# Nanobody design against an Enterobacteriaceae sulfurtransferase

The target was a sulfurtransferase from unclassified Enterobacteriaceae, possibly a single domain of it.

Target sequence: MYNKKSQNFFWNKKLAEKIALKEGIILTLDHWEIIYLLRMLYKKFNTIPNVRMLILSLKKKHGNLKGNSTHIFNLFPKGPIQQASKIAGLPKSNICL

Starting nanobody, numbered sequentially along the chain: QVQLVESGGGLVQAGGSLRLSCAASGYNVDDAPAGWFRQAPGKEREGVAAMTKYRDDTLYADSVKGRFTISRDKGKNTVYLQMDSLKPEDTATYYCAAVVKDPNGFWITHWGQGTQVTVSS

Modelled complex:
């Protein structure tokens, strides 16, 4: 009840931008596409996707130019799932990449 | 071809002010997100202020909020950091950064060489 509600209520665009600034990332529209896609996938499947699922979902939604590992690692250099899920306010994951 | 050149750093007493400039070439400052980062010796580089595509959409680290202001001048193609009420803990090398889309559609972060700010007590 309180932990779940507090986590969902705690996240907003301004908090995401502050987390990104701490991660050394200046958010662009391309970052937001991935952040919102991660939040949507988490809400739908109740799990944080791995890099492969993120790439496939991004290909389907935004095409091959954006749906590739080069694109997502340029945006999130320390690890797309690690950095993007933190910025997206999702629960911590033990998945490294 | 994207180049960022910082200027305006120096030595200033606590409580003083400095204005950092980041002259940009190879792109329009109105078209790209920009920010200021700083690094003190022995510490990781940290974000200080950022500005998104729109002028009113700015962010500040909690440690500088209310004292620092990021802005831009499209006529001079320059991004600024106005630093007021400076403290010794603001001493660092300050870097301008901009995220510019390359011809292949990838966002690339470009960094300036840095300008030193030293705040004495």

All structures and binding changes here were predicted by computation, and none was measured.

Mutant 1. Swapping A to M at position 34, in CDR1, left the rank about level with the template (the best design so far, here the starting nanobody). Both side chains only grazed target I26, although neighboring binder P33 now rested against that residue. The swap was not kept.

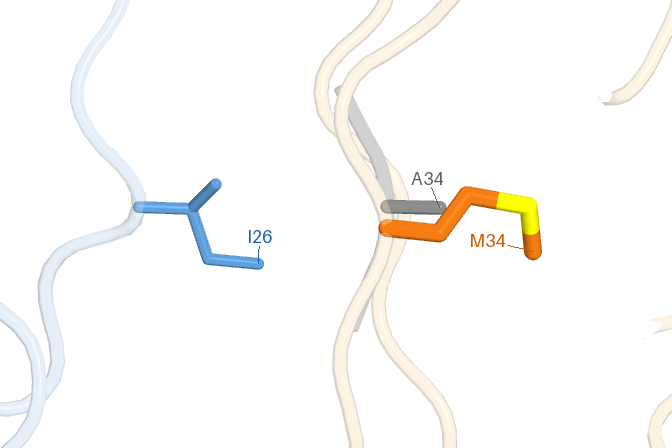
A to M at position 34 near target I26, with the old side chain gray, the new one orange and target residues blue. Throughout, dashed lines are the polar contacts of just the one model drawn; the text goes by what most predictions agree on, which may be fewer bonds.

Mutant 2. With A to G at position 34, G to K at 35 and F to M at 106, the design ranked far lower. In the template, CDR1 residues A34 and G35 lay at the edge of target I26, and F106 in CDR3 leaned on target H71. The mutant could not be placed reliably on the target. A long, charged lysine may have been hard to fit beside hydrophobic I26, but no swap could be blamed individually.

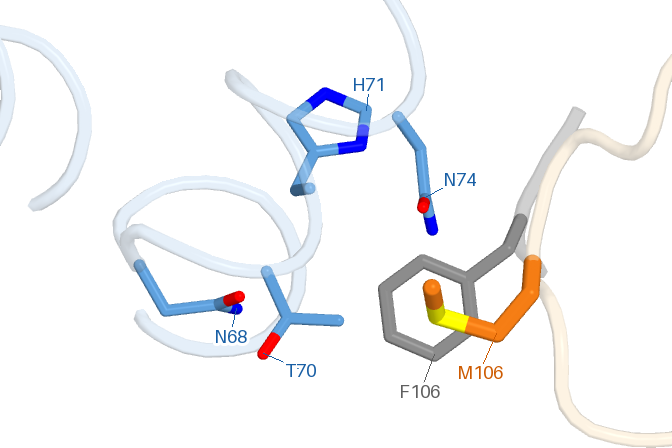
F to M at position 106, overlaid on the template's pose, with target N68, T70, H71 and N74.

Mutant 3. Combining A to N at position 34 with L to F at 59, in CDR2, made no real difference to the rank. N34 skimmed target I26 as alanine had, and binder P33 again settled against I26. F59 lay against target K14 and E17 just like leucine, so the ring found no new partner.

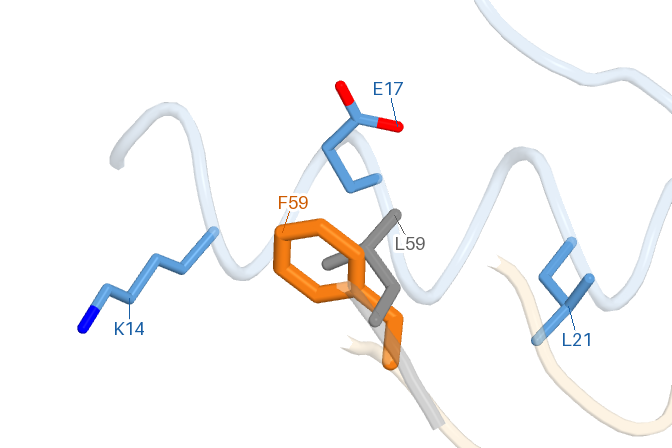
L to F at position 59, with target K14, E17 and L21.

Mutant 4. Two CDR3 swaps, K to R at position 101 and P to S at 103, ranked about the same as the template. Neither position held a lasting contact with the target before or after, which probably explains the indifference.

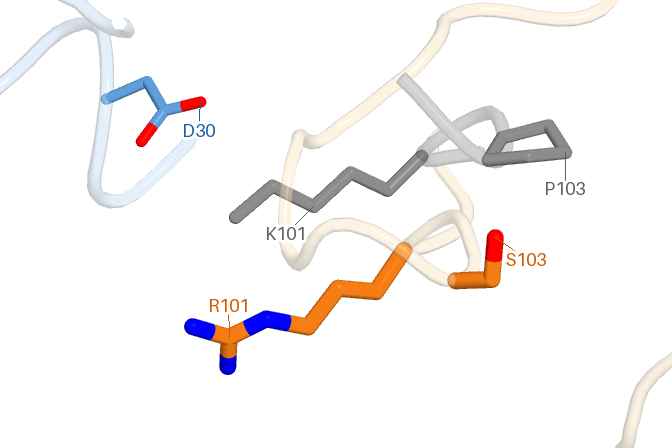
K to R at position 101 and P to S at 103, with target D30.

Mutant 5. The rank held steady with F to Y at position 106. Tyrosine kept the contact with target H71, added one with L65 and hydrogen-bonded to the L65 backbone. The extra contacts brought no clear predicted gain, perhaps because a hydroxyl must give up water to form such a bond.

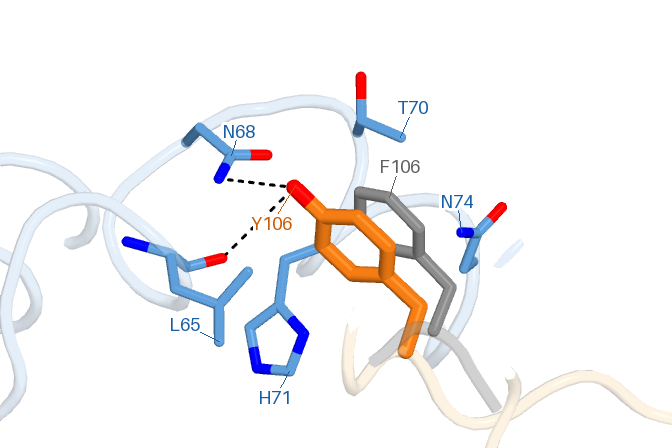
F to Y at position 106, with target L65, N68, T70, H71 and N74.

Mutant 6. On its own, K to R at position 101 left the rank essentially unchanged. The swap preserved the positive charge, and neither side chain engaged the target consistently.

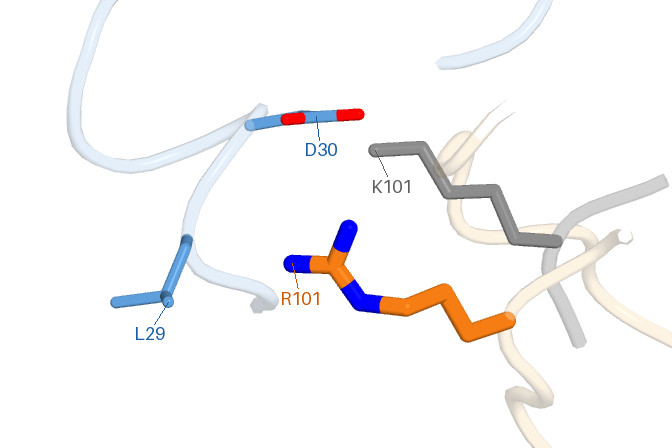
K to R at position 101, with target L29 and D30.

Mutant 7. A to V at position 50 and D to H at 57, both in CDR2, together ranked on a par with the template. Valine turned a glancing contact with target L21 into a fuller hydrophobic one, while position 57 had no stable partner with either residue. The closer fit did not earn the pair a place in the template.

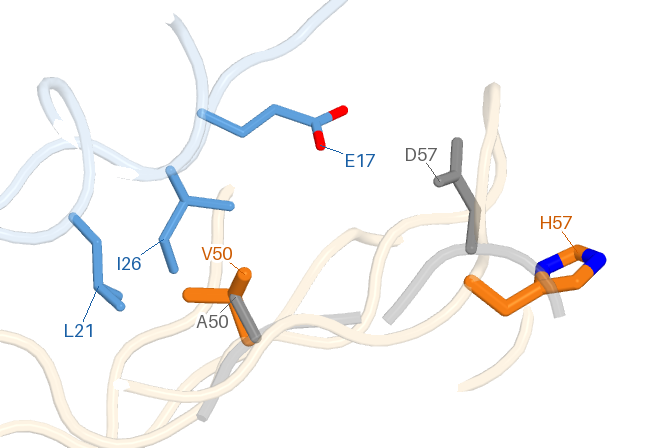
A to V at position 50 and D to H at 57, with target E17, L21 and I26.

Mutant 8. A to L at position 97, at the base of CDR3, ranked worse. Alanine had just reached target I26, and with leucine the binding pose became uncertain. Although leucine is chemically a good partner for isoleucine, there was probably too little room for it here.

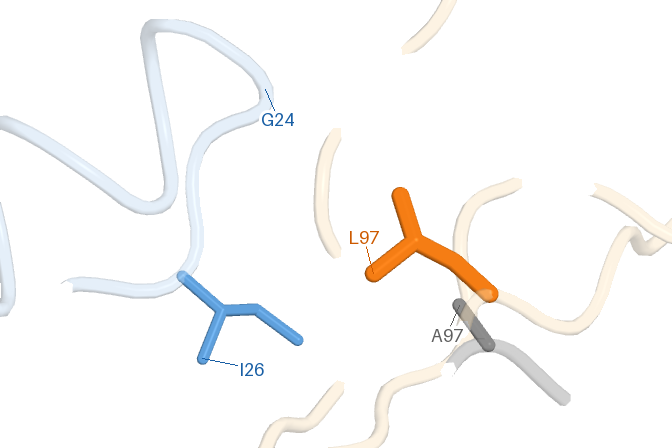
A to L at position 97, with target G24 and I26.

Mutant 9. The design ranked lower with L to R at position 59. Leucine had rested against target K14 and E17, whereas the arginine mutant yielded no dependable pose. Arginine could in principle pair with E17, but the nearby positive K14 and K18 may have repelled it. Since phenylalanine had been tolerated, charge seemed a likelier problem than size.

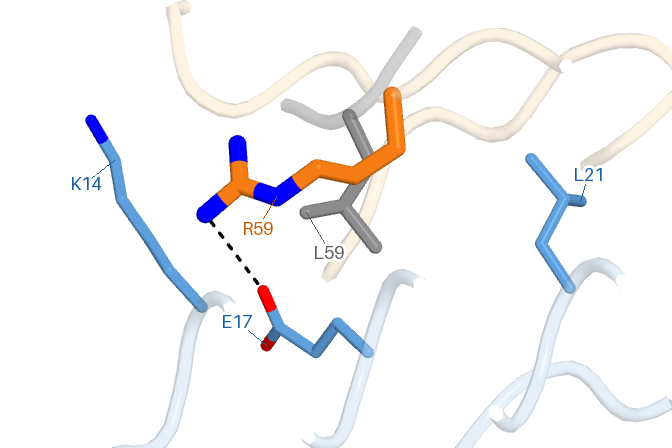
L to R at position 59, with target K14, E17 and L21.

Mutant 10. P to L at position 33, in CDR1, ranked better. Proline had only brushed target I26 and L27, while leucine sat firmly against I26 and T28. Binder L59 also gained contacts with K18 and L21 on the adjacent target helix. The longer hydrophobic side chain probably covered the I26 loop more fully and helped the nanobody settle. This mutant became the template.

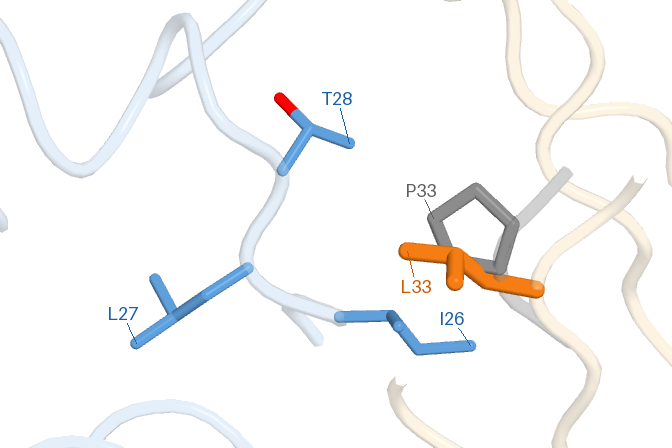
P to L at position 33, with target I26, L27 and T28.

Mutant 11. Swapping G to H at position 35 ranked far worse. Glycine had been in slight contact with target I26, and histidine left the complex without a trustworthy pose. Together with the lysine in mutant 2, this suggested that position 35 had no space for a large side chain.

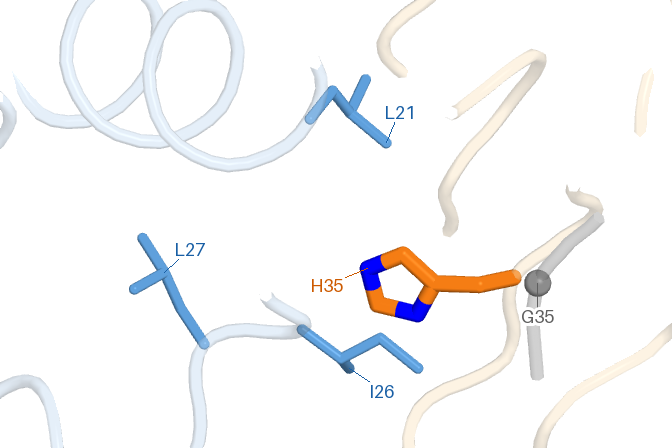
G to H at position 35, with target L21, I26 and L27.

Mutant 12. Three swaps, T to M at position 52, L to F at 59 and F to L at 106, together ranked lower. M52, in CDR2, grazed target E17 as threonine had and only just reached L27. F59 lay against K14 and E17, without leucine's contacts to K18 and L21. L106 merely skimmed D30 and H71, where phenylalanine had sat against L65 and H71. Looser contact in both regions may have caused the drop, but the swaps were not separated.

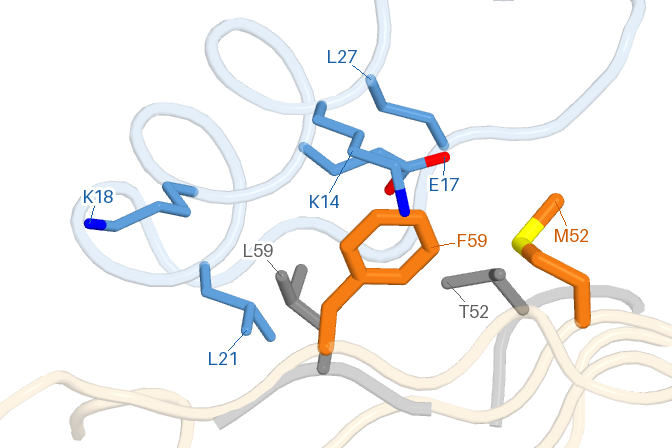
L to F at position 59 and T to M at 52, with target K14, E17, K18, L21 and L27.

Mutant 13. The CDR2 pair of T to S at position 52 and Y to D at 54 ranked worse. Serine lost threonine's faint contact with target E17, and binder L33 slipped off target T28. Position 54 had no persistent partner in either form. The smaller residues may have supported the binder's loops less well, though the contacts did not show which swap mattered.

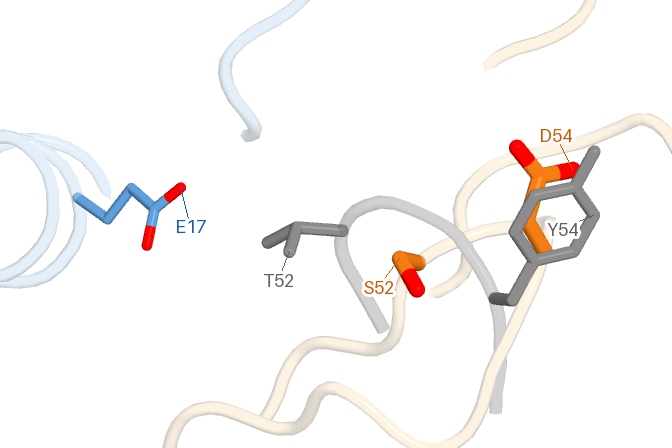
T to S at position 52 and Y to D at 54, with target E17.

Mutant 14. A to W at position 34, T to Y at 52 and I to R at 108 jointly ranked higher. Where threonine had hardly reached target E17, Y52 lay against E17, I26 and L27 and hydrogen-bonded to the L27 backbone. W34 still only grazed I26, and R108 in CDR3 stayed at the fringe of target N74. Tyrosine was the most plausible contributor, with a ring to span helix and loop and a hydroxyl suited to backbone bonding, but it was never tested alone. All three swaps entered the template.

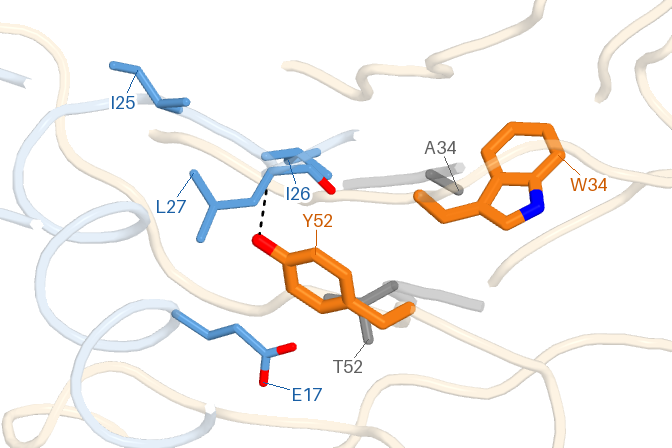
T to Y at position 52 and A to W at 34, with target E17, I25, I26 and L27.

Mutant 15. The rank was lower after D to E at position 57 and W to S at 107. In this template D57 formed a salt bridge with target K14 while lying near the similarly charged E17. Glutamate lost the bridge and kept the unfavorable neighbor. In CDR3, S107 still met target T28, but offered much less surface than tryptophan. Either change could have weakened predicted binding.

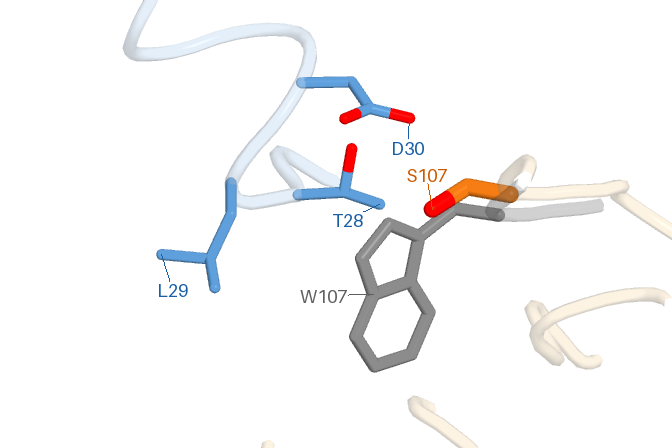
W to S at position 107, with target T28, L29 and D30.

Mutant 16. N to S at position 104, in CDR3, ranked much like the template. Neither small polar residue made a sustained contact with the target, and the swap was dropped.

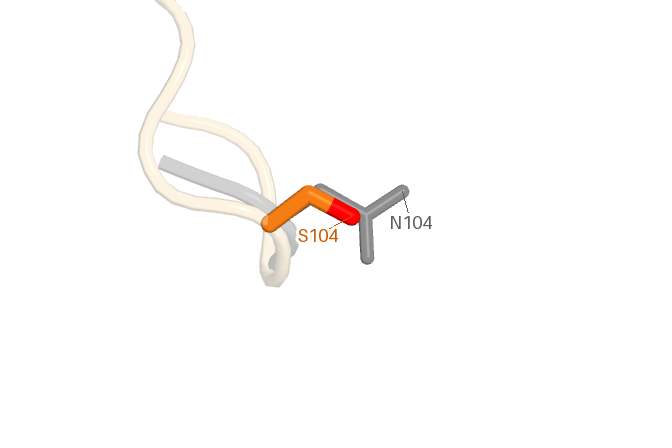
N to S at position 104, with no target residue near enough to draw.

Mutant 17. F to L at position 106, this time alone, ranked better. Phenylalanine had leaned on helical target residue H71, while leucine lay against loop residues L65 and K66. Its branched side chain may have fitted well against L65 and the aliphatic stem of K66. The same swap had missed those contacts in mutant 12, so its value probably depended on the surrounding residues. It was carried forward.

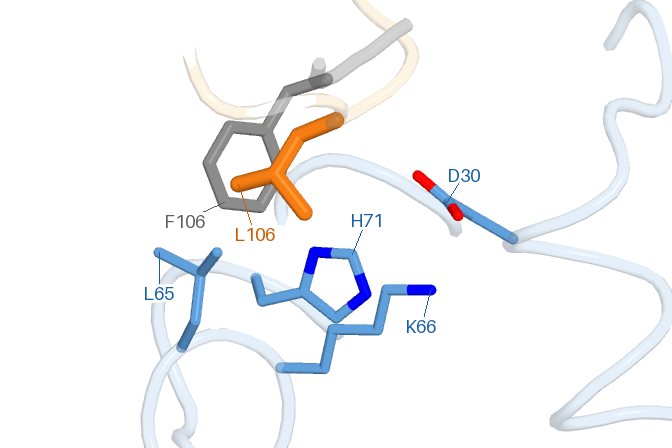
F to L at position 106, with target D30, L65, K66 and H71.

Mutant 18. K to A at position 53, in CDR2, with V to A at 99, in CDR3, ranked higher. Position 53 had no regular target contact either way. A99 touched target I26 and T28 more lightly than valine had, while binder L33 regained a contact with T28 that had lapsed in the template. Trimming position 99 may have made room for L33, but an effect of removing the lysine could not be excluded. Both swaps were kept.

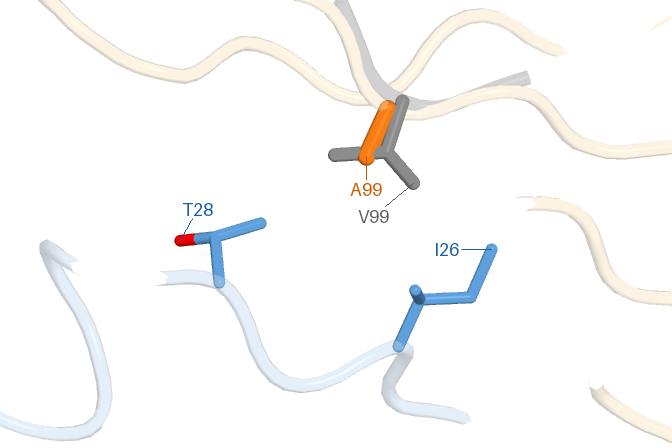
V to A at position 99, with target I26 and T28.

Mutant 18 was the best design overall. It ranked far better than the starting nanobody and had a confidently predicted interface. It carried L33, W34, Y52, A53, A99, L106 and R108.

Final nanobody: QVQLVESGGGLVQAGGSLRLSCAASGYNVDDALWGWFRQAPGKEREGVAAMYAYRDDTLYADSVKGRFTISRDKGKNTVYLQMDSLKPEDTATYYCAAAVKDPNGLWRTHWGQGTQVTVSS

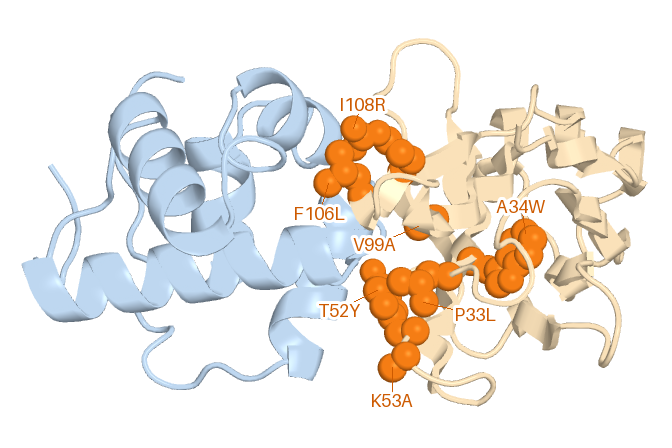
The final complex, with the target pale blue, the binder pale orange and side chains that differ from the start as orange spheres.

The predictions favored a binder that covered the target loop from G24 to T28 with hydrophobic and aromatic side chains. Binder L33 covered I26 and T28, framework F37 met G24 and I26, and Y52 spanned E17, I26 and L27 while bonding to the L27 backbone. W107 lay against T28 and D30, with its backbone hydrogen-bonded to D30. Around this core, leucine suited position 59, against target E17, K18 and L21, and position 106, against L65 and K66. The framework added salt bridges from D62 to target K18 and from E44 to target K78, plus a backbone hydrogen bond from G47 to target L21, though these were never varied.

The predictions also favored small residues close to I26: glycine at binder position 35, alanine at 97 and possibly alanine at 99. They argued against bulk at 35 or 97, against arginine at 59 and, less cleanly, against shrinking Y52's position to serine or W107 to serine, since both were tried only alongside other swaps. Position 34 accepted a range of sizes, and the swaps tried at 101, 103 and 104 made little difference. Binder D57 remained near the like charge of target E17, but neither mutant that replaced it ranked higher.